Researcher: The target is a carboxypeptidase regulatory-like domain-containing protein from Planctomycetaceae.

Target sequence: MKFSGYSMIVPCCIFLLMTGCSGGAPEFSEKLTPVTGTVTVNGKPTPGVAVTFTPEAGTSGTGGHAVTDEQGKYQVLHRTDQAGIQPGKYLVTFSKITQKDGTPIPEGKGLADVDWMQGIPPQYSKAENSKVKAEIAETPANIDFELKF

Starting minibinder: SREEIEELVFKFMRRNEPFFMMIFGLVLGKEITKEDWKELKELAHEVVEEYKREHPSLSENRLFYLVKEEVVYRFFRRR

Backbone model:
Amino acid sequence: MKFSGYSMIVPCCIFLLMTGCSGGAPEFSEKLTPVTGTVTVNGKPTPGVAVTFTPEAGTSGTGGHAVTDEQGKYQVLHRTDQAGIQPGKYLVTFSKITQKDGTPIPEGKGLADVDWMQGIPPQYSKAENSKVKAEIAETPANIDFELKF
Amino acid sequence: SREEIEELVFKFMRRNEPFFMMIFGLVLGKEITKEDWKELKELAHEVVEEYKREHPSLSENRLFYLVKEEVVYRFFRRR
């Protein structure tokens, strides 16, 4: 009988050798539902917003993540970087990180390298406060989010 | 080279920021702090350096996938 919940804790020496023998990322075999949409902030499509879909109780899997493009559009990616997420119910949170003065993170710097702040208020950016939900079925979905603050 | 490793680590961290945000929400139910980002970057540096030394011919995409999973493993094994 296989230890099914063990993939995150797998001893690295043996499993690194096994994964090192295989090409590329493993193909995820479960069906993923494509999810796209647009994020607007105060009526404006807003680029650079990280969107996180966190499974609610009863929903399997690891959820999904996305970042909005120049037109405020996003496409959800699974942990394996494949498009989509598993069907289920999700809590949705939003993040847009800026420098303390509100300007974008400098090119060539990362979030470990600068003092930054969360530009999205806790009502949308903190899981304990967010009331934004999404229910994903098996058919592709387009879900637009409007943040007002 | 040290410059090559630092460039790879920078690319890796920037590419995977949304992924790390998702995993922290899933596993810890919280937002990533600056201290967490620093720890993730330190782990990424260690793992990239080890994997480049041990497997110098890995493609960047394969390297980054392996690094991503190992960083998650090391970060959360203490928790």

Modeller: All structures and binding outcomes here are computed rather than measured.

Researcher: Does E31->Q/R62->L outperform the starting design?

Modeller: No, it is predicted to do far worse. Binder R62 originally hydrogen-bonds to the backbone of target G23, while E31 grazes target S125 and K126. Leucine cannot make that bond, but the variant has no reliable placement, so neither swap can be singled out.

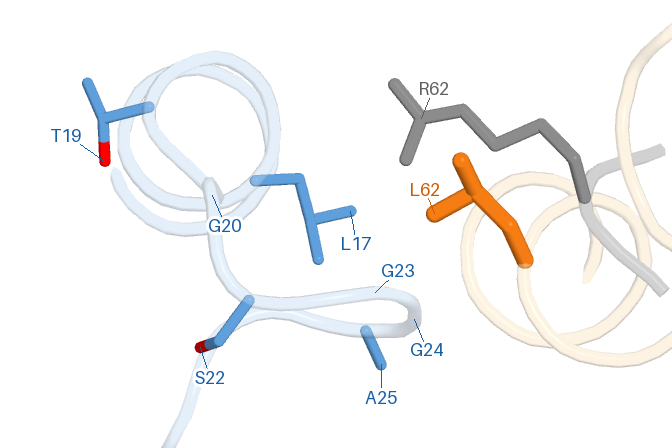
R62->L near target G23, G24 and A25, with the old side chain gray, the new one orange and target residues blue. Each close-up shows one of several predicted models, with close polar atoms joined by dashes; only those that persist from model to model count as bonds in the text.

Researcher: Is F19->Y/L26->Y a stronger or weaker binder than the start?

Modeller: Weaker, by prediction. On helix 1, F19 rests against target H65 and R79, and L26 against target T62. Burying new hydroxyls there may be costly, though the variant's position is too uncertain to tell.

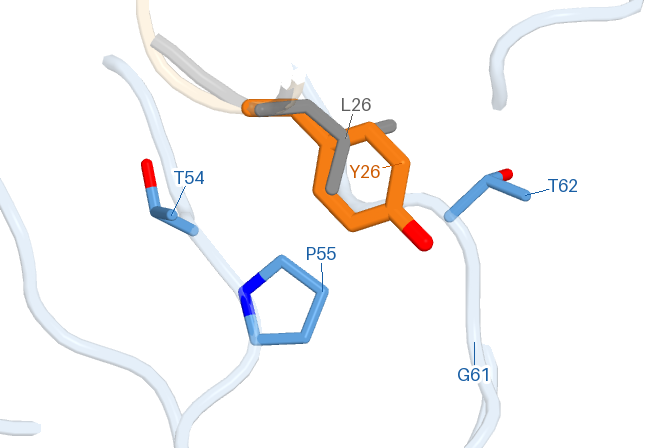
L26->Y near target T54, P55 and T62.

Researcher: I'm curious whether F10->V holds the target more firmly.

Modeller: Yes, far more firmly in the model, and it becomes the incumbent. Valine keeps phenylalanine's contacts with target G108 and K109. The binder shifts, and its R14 gains contact with target I105 and G110, plus a hydrogen bond to the P106 backbone. The smaller side chain probably lets helix 1 settle against this loop.

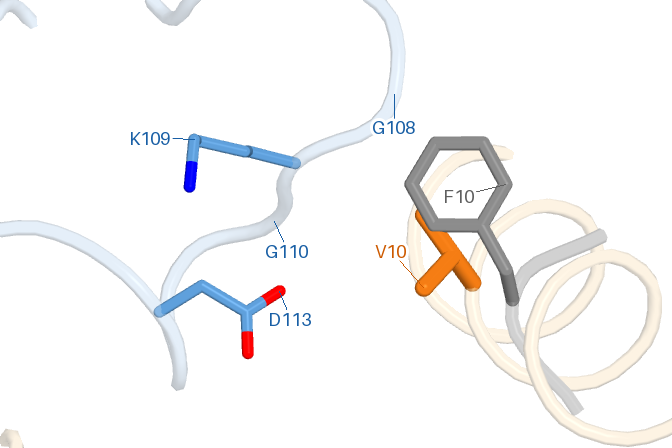
F10->V beside target G108, K109 and G110.

Researcher: Does R14->W/K41->L outperform that incumbent?

Modeller: No, its predicted binding is far worse, with no dependable pose. Binder R14 hydrogen-bonds to the target backbone at P106 and K109, and K41 forms a salt bridge with target D113. Hydrophobic replacements plausibly suit these polar partners poorly.

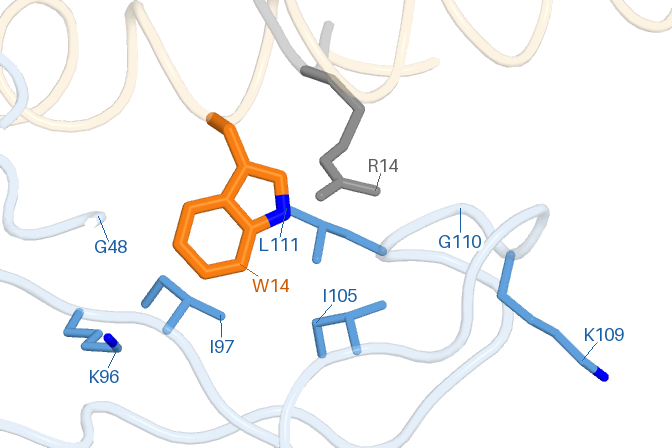
R14->W near target I105, K109 and L111.

Researcher: Is G25->M/T33->S stronger or weaker?

Modeller: Stronger, as modelled, and both swaps carry forward. Binder G25 only brushes target T54, whereas methionine reaches across T52, T54 and T93 on the target's strands, and to A127. Threonine and serine at 33 both just skim target W116. The pose shifts, adding hydrogen bonds from binder R14 and E17 to the backbones of target I105 and L111. Methionine filling empty space is the likelier cause, though this step doesn't isolate it.

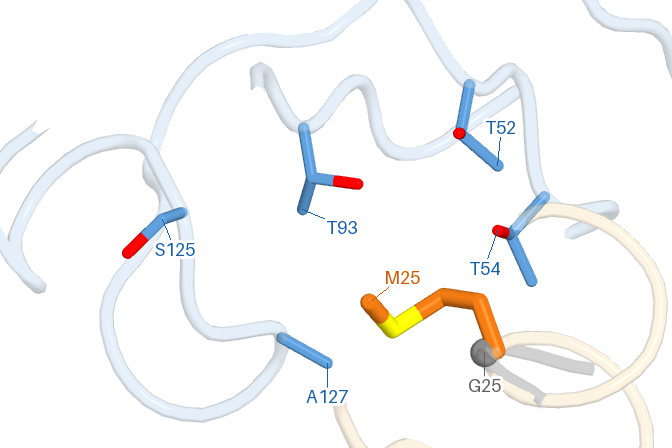
G25->M with target T52, T54, T93 and A127.

Researcher: Does K34->R leave the target bound more firmly?

Modeller: No, about as firmly in the prediction, so K34 stays. Both side chains lie against target W116, hydrogen-bond to its backbone and sit near the like charge of target K100. The salt bridge to target D115 disappears, as does binder K68's bond to the target R79 backbone, at no evident net cost.

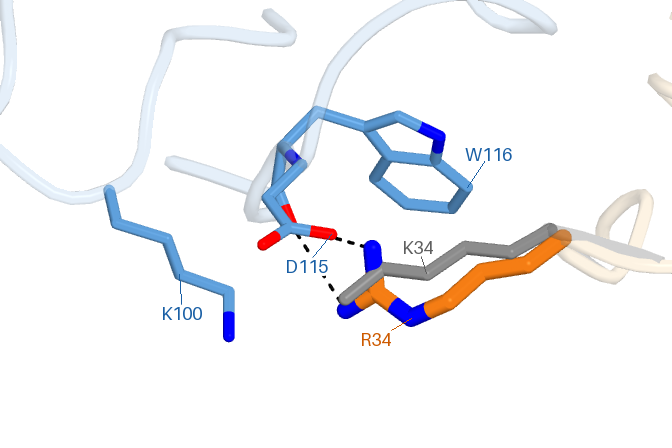
K34->R with target K100, D115 and W116.

Researcher: Is it fair to say K38->W/K68->D outperforms the incumbent?

Modeller: No, it is computed to fall far short, and cannot be placed with confidence. Binder K38 leans on target A112, while K68 pairs with target D81 and bonds to the neighbouring R79 backbone. Aspartate could repel D81, and tryptophan could crowd A112.

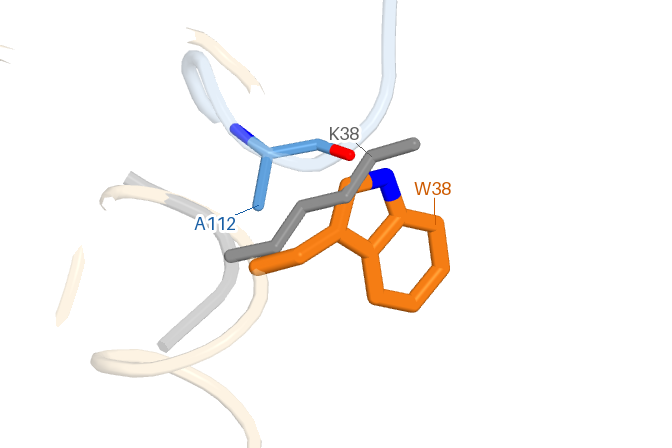
K38->W beside target A112.

Researcher: Is L66->M stronger or weaker?

Modeller: Neither; predicted binding is about on par, and leucine stays. Binder L66, on helix 3, hardly reaches target L17, and methionine finds no lasting partner, suggesting a peripheral position.

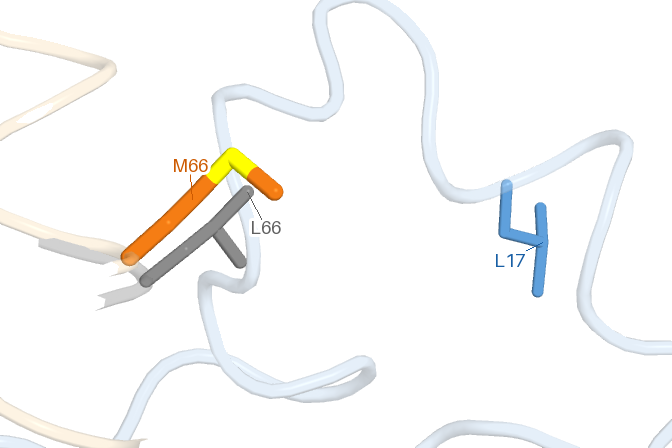
L66->M near target L17.

Researcher: I wonder whether M22->A/M25->G grips more firmly.

Modeller: No, far less firmly in the model. Binder M22 spans target T52, G64, H65 and R79, while alanine reaches only H65. Glycine at 25 gives up the threonine patch on the target's strands. Together the swaps appear to hollow out the interface.

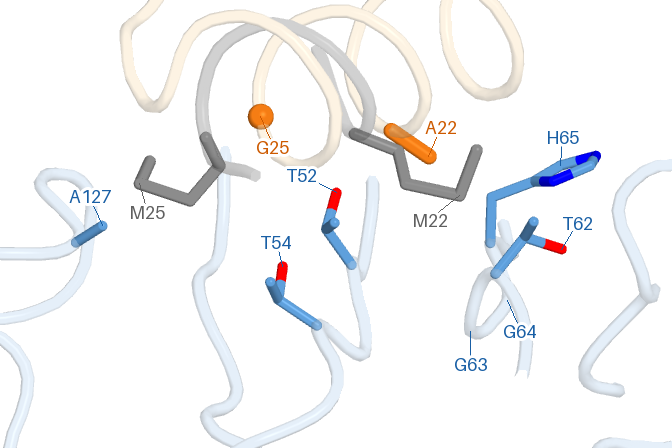
M22->A/M25->G with target T52, T54, G64 and H65.

Researcher: Does M25->F/F76->Y outperform the incumbent?

Modeller: No, it is predicted to underperform by a wide margin. Phenylalanine at 25 touches target A127 but misses the threonines, and neither residue at 76 makes steady contact. The binder shifts, gaining contacts with target A50 and G63 but losing the bonds from its R14 and E17 to target I105 and L111. A rigid ring may fit less well than flexible methionine, but either swap could be responsible.

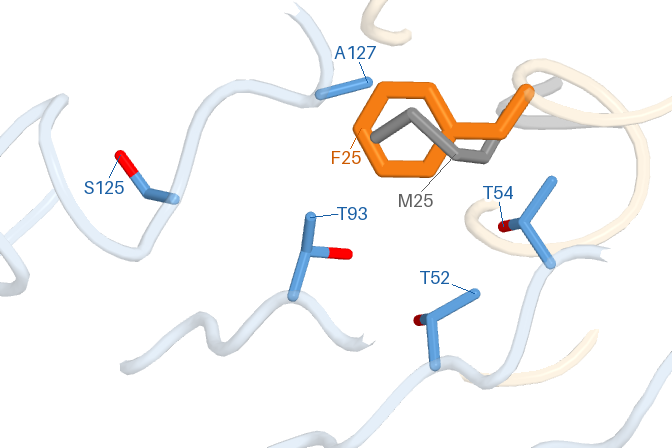
M25->F with target T52, T54, T93 and A127.

Researcher: Is the binder stronger or weaker with Y65->R/R79->Y?

Modeller: Much weaker, by prediction. Binder Y65 nestles against target A25, P26 and T80, and arginine keeps none of that. Binder position 79 has no stable partner either way. Hydrogen bonds from binder R14 to target I105 and from K68 to target R79 also go. Losing the ring at 65 may loosen helix 3's hold, though the swaps aren't separated.

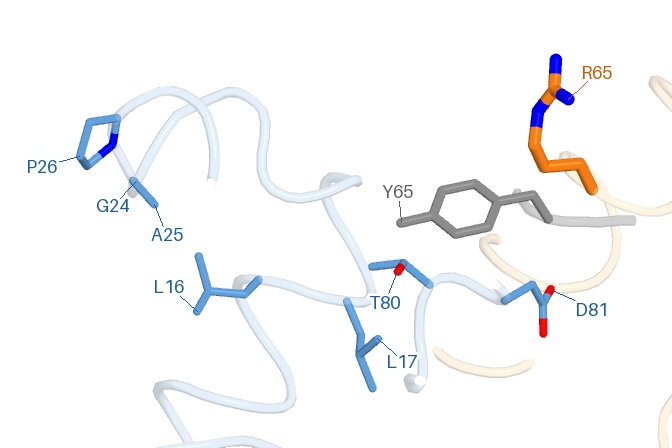
Y65->R near target A25, P26 and T80.

Researcher: Does L26->A/N61->K hold the target more firmly?

Modeller: Yes, more firmly as computed, and it becomes the incumbent. Binder L26 contacts target I9, P55 and T62. Alanine keeps only T62, while binder M22 gains target G63. Neither residue at 61 engages the target steadily. Less bulk at 26 may help helix 1 seat, but the credit belongs to the pair.

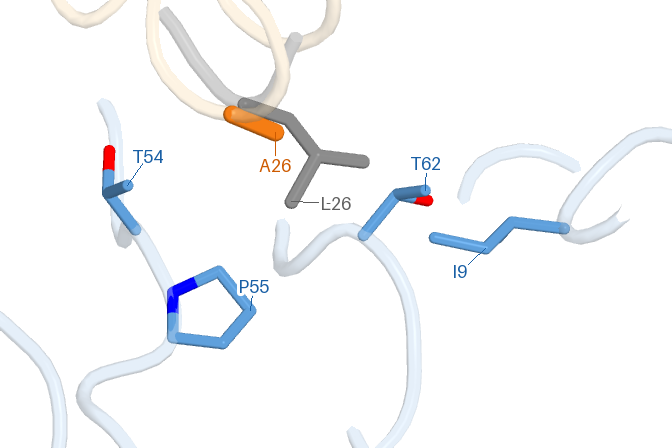
L26->A with target I9, P55 and T62.

Researcher: Does F76->Y alone outperform this incumbent?

Modeller: No, its modelled binding is far worse. Neither ring has a persistent target contact, and binder R14 and I23 even gain contacts with target I105 and T62, so the contacts don't explain it. It also means the earlier M25->F/F76->Y loss cannot simply be blamed on position 25.

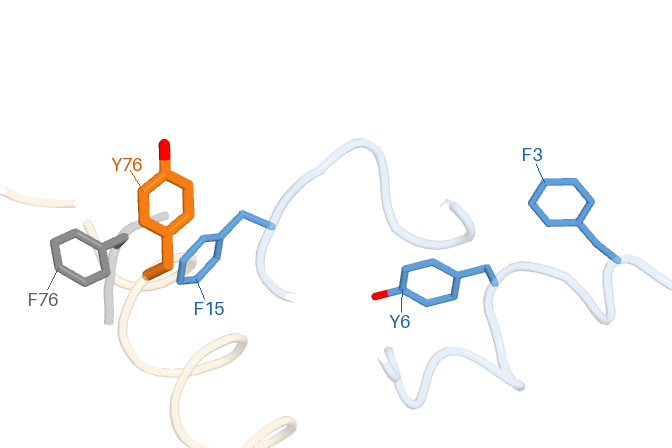
F76->Y near target F3, Y6 and F15.

Researcher: Is I23->H stronger or weaker?

Modeller: Far weaker in the prediction. Binder I23 presses against target R79, which histidine scarcely meets. Binder A26 also leaves target T62, and E31 loses its salt bridge to target K126. An aliphatic side chain probably suits the arginine's hydrocarbon stem better than a polar ring does.

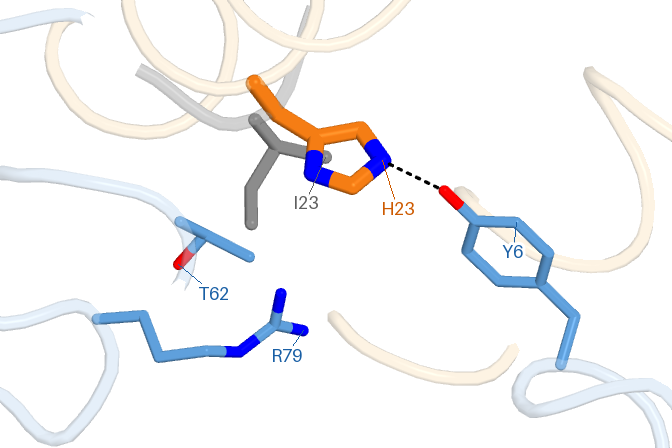
I23->H with target Y6, T62 and R79.

Researcher: I'm curious whether H55->E binds more firmly.

Modeller: No, it is expected to bind far less firmly. This binder loop position has no regular target contact before or after. Yet the pose moves: binder E31 loses its bond to target Q118, Y65 leaves target T80, and E69 loses its bridge to target R79, although R14 gains contact with target I105. The effect seems indirect.

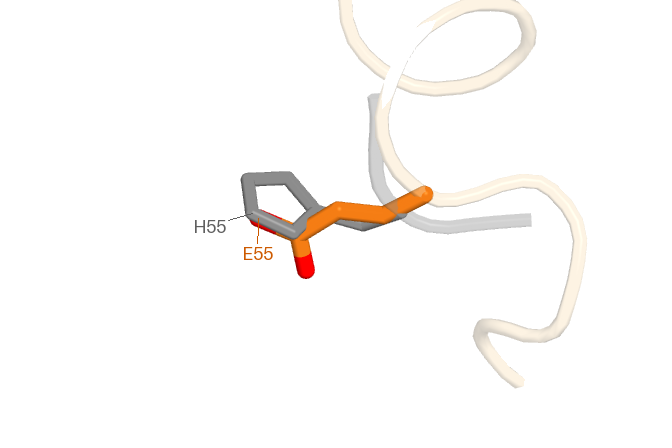
H55->E with the old binder laid onto the new pose and no target residue close enough to draw.

Researcher: Does E69->M outperform the incumbent?

Modeller: No, it underperforms in the model. Binder E69, on helix 3, forms a salt bridge with target R79, whereas methionine only skirts target L17 and R79. Losing the charge pair is the likely cost, even though binder R14 gains contact with target I105.

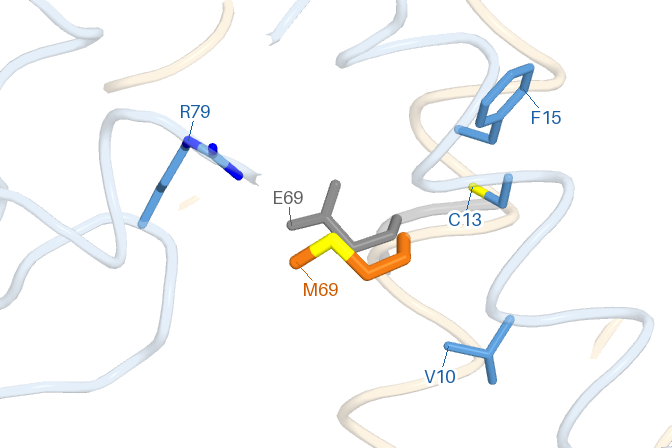
E69->M near target F15 and R79.

Researcher: Is E17->T/E31->L stronger or weaker?

Modeller: Much weaker as predicted, with no trustworthy placement. Binder E17 lies against target L111 and bonds to its backbone. Binder E31 bonds to target Q118, touches S125 and pairs with K126. Threonine may be too short and leucine cannot make those polar links, so either could matter.

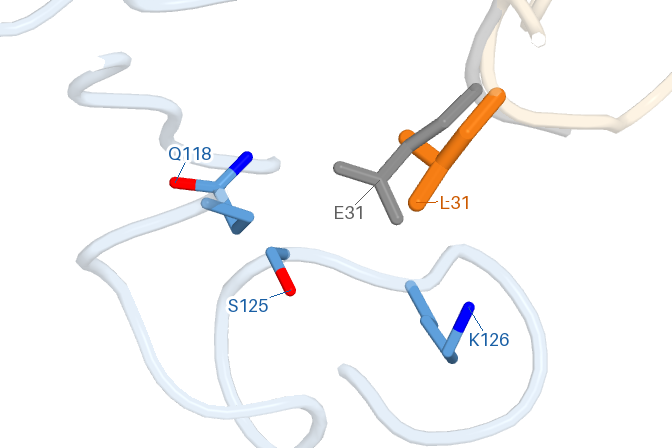
E31->L laid onto the earlier design's pose, with target Q118, S125 and K126.

Researcher: Which design is best overall?

Modeller: The one carrying F10->V/G25->M/L26->A/T33->S/N61->K. It is predicted to bind far better than the start, with a confidently modelled interface.

Final sequence: SREEIEELVVKFMRRNEPFFMMIFMAVLGKEISKEDWKELKELAHEVVEEYKREHPSLSEKRLFYLVKEEVVYRFFRRR

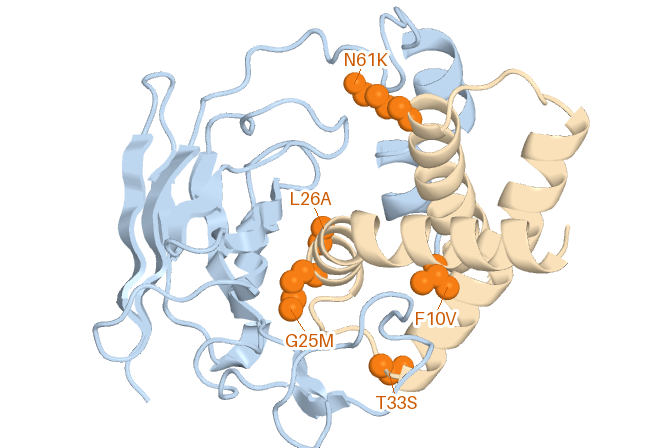
The whole final complex, with the target pale blue, the binder pale orange and side chains that differ from the start as orange spheres.

Researcher: What does this target want from a binder?

Modeller: On helix 1, the predictions favor compact valine at 10, with R14 and E17 bonding to the backbone of the target's I105 to L111 loop. They favor long, flexible methionines at 22 and 25 over the target's strands, aliphatic I23 against target R79, and possibly a small residue at 26.

Around that core, they favor complementary charges: binder E31, K41, K68 and E69 facing target K126, D113, D81 and R79, respectively, though only E69 is changed alone. Binder Y65 rests on target T80, and either lysine or arginine serves at 34, beside target W116.

They argue against shrinking both methionines, stripping those charge pairs or putting histidine at 23. They also favor keeping binder H55 and F76, since a position without steady target contact is not necessarily free to change.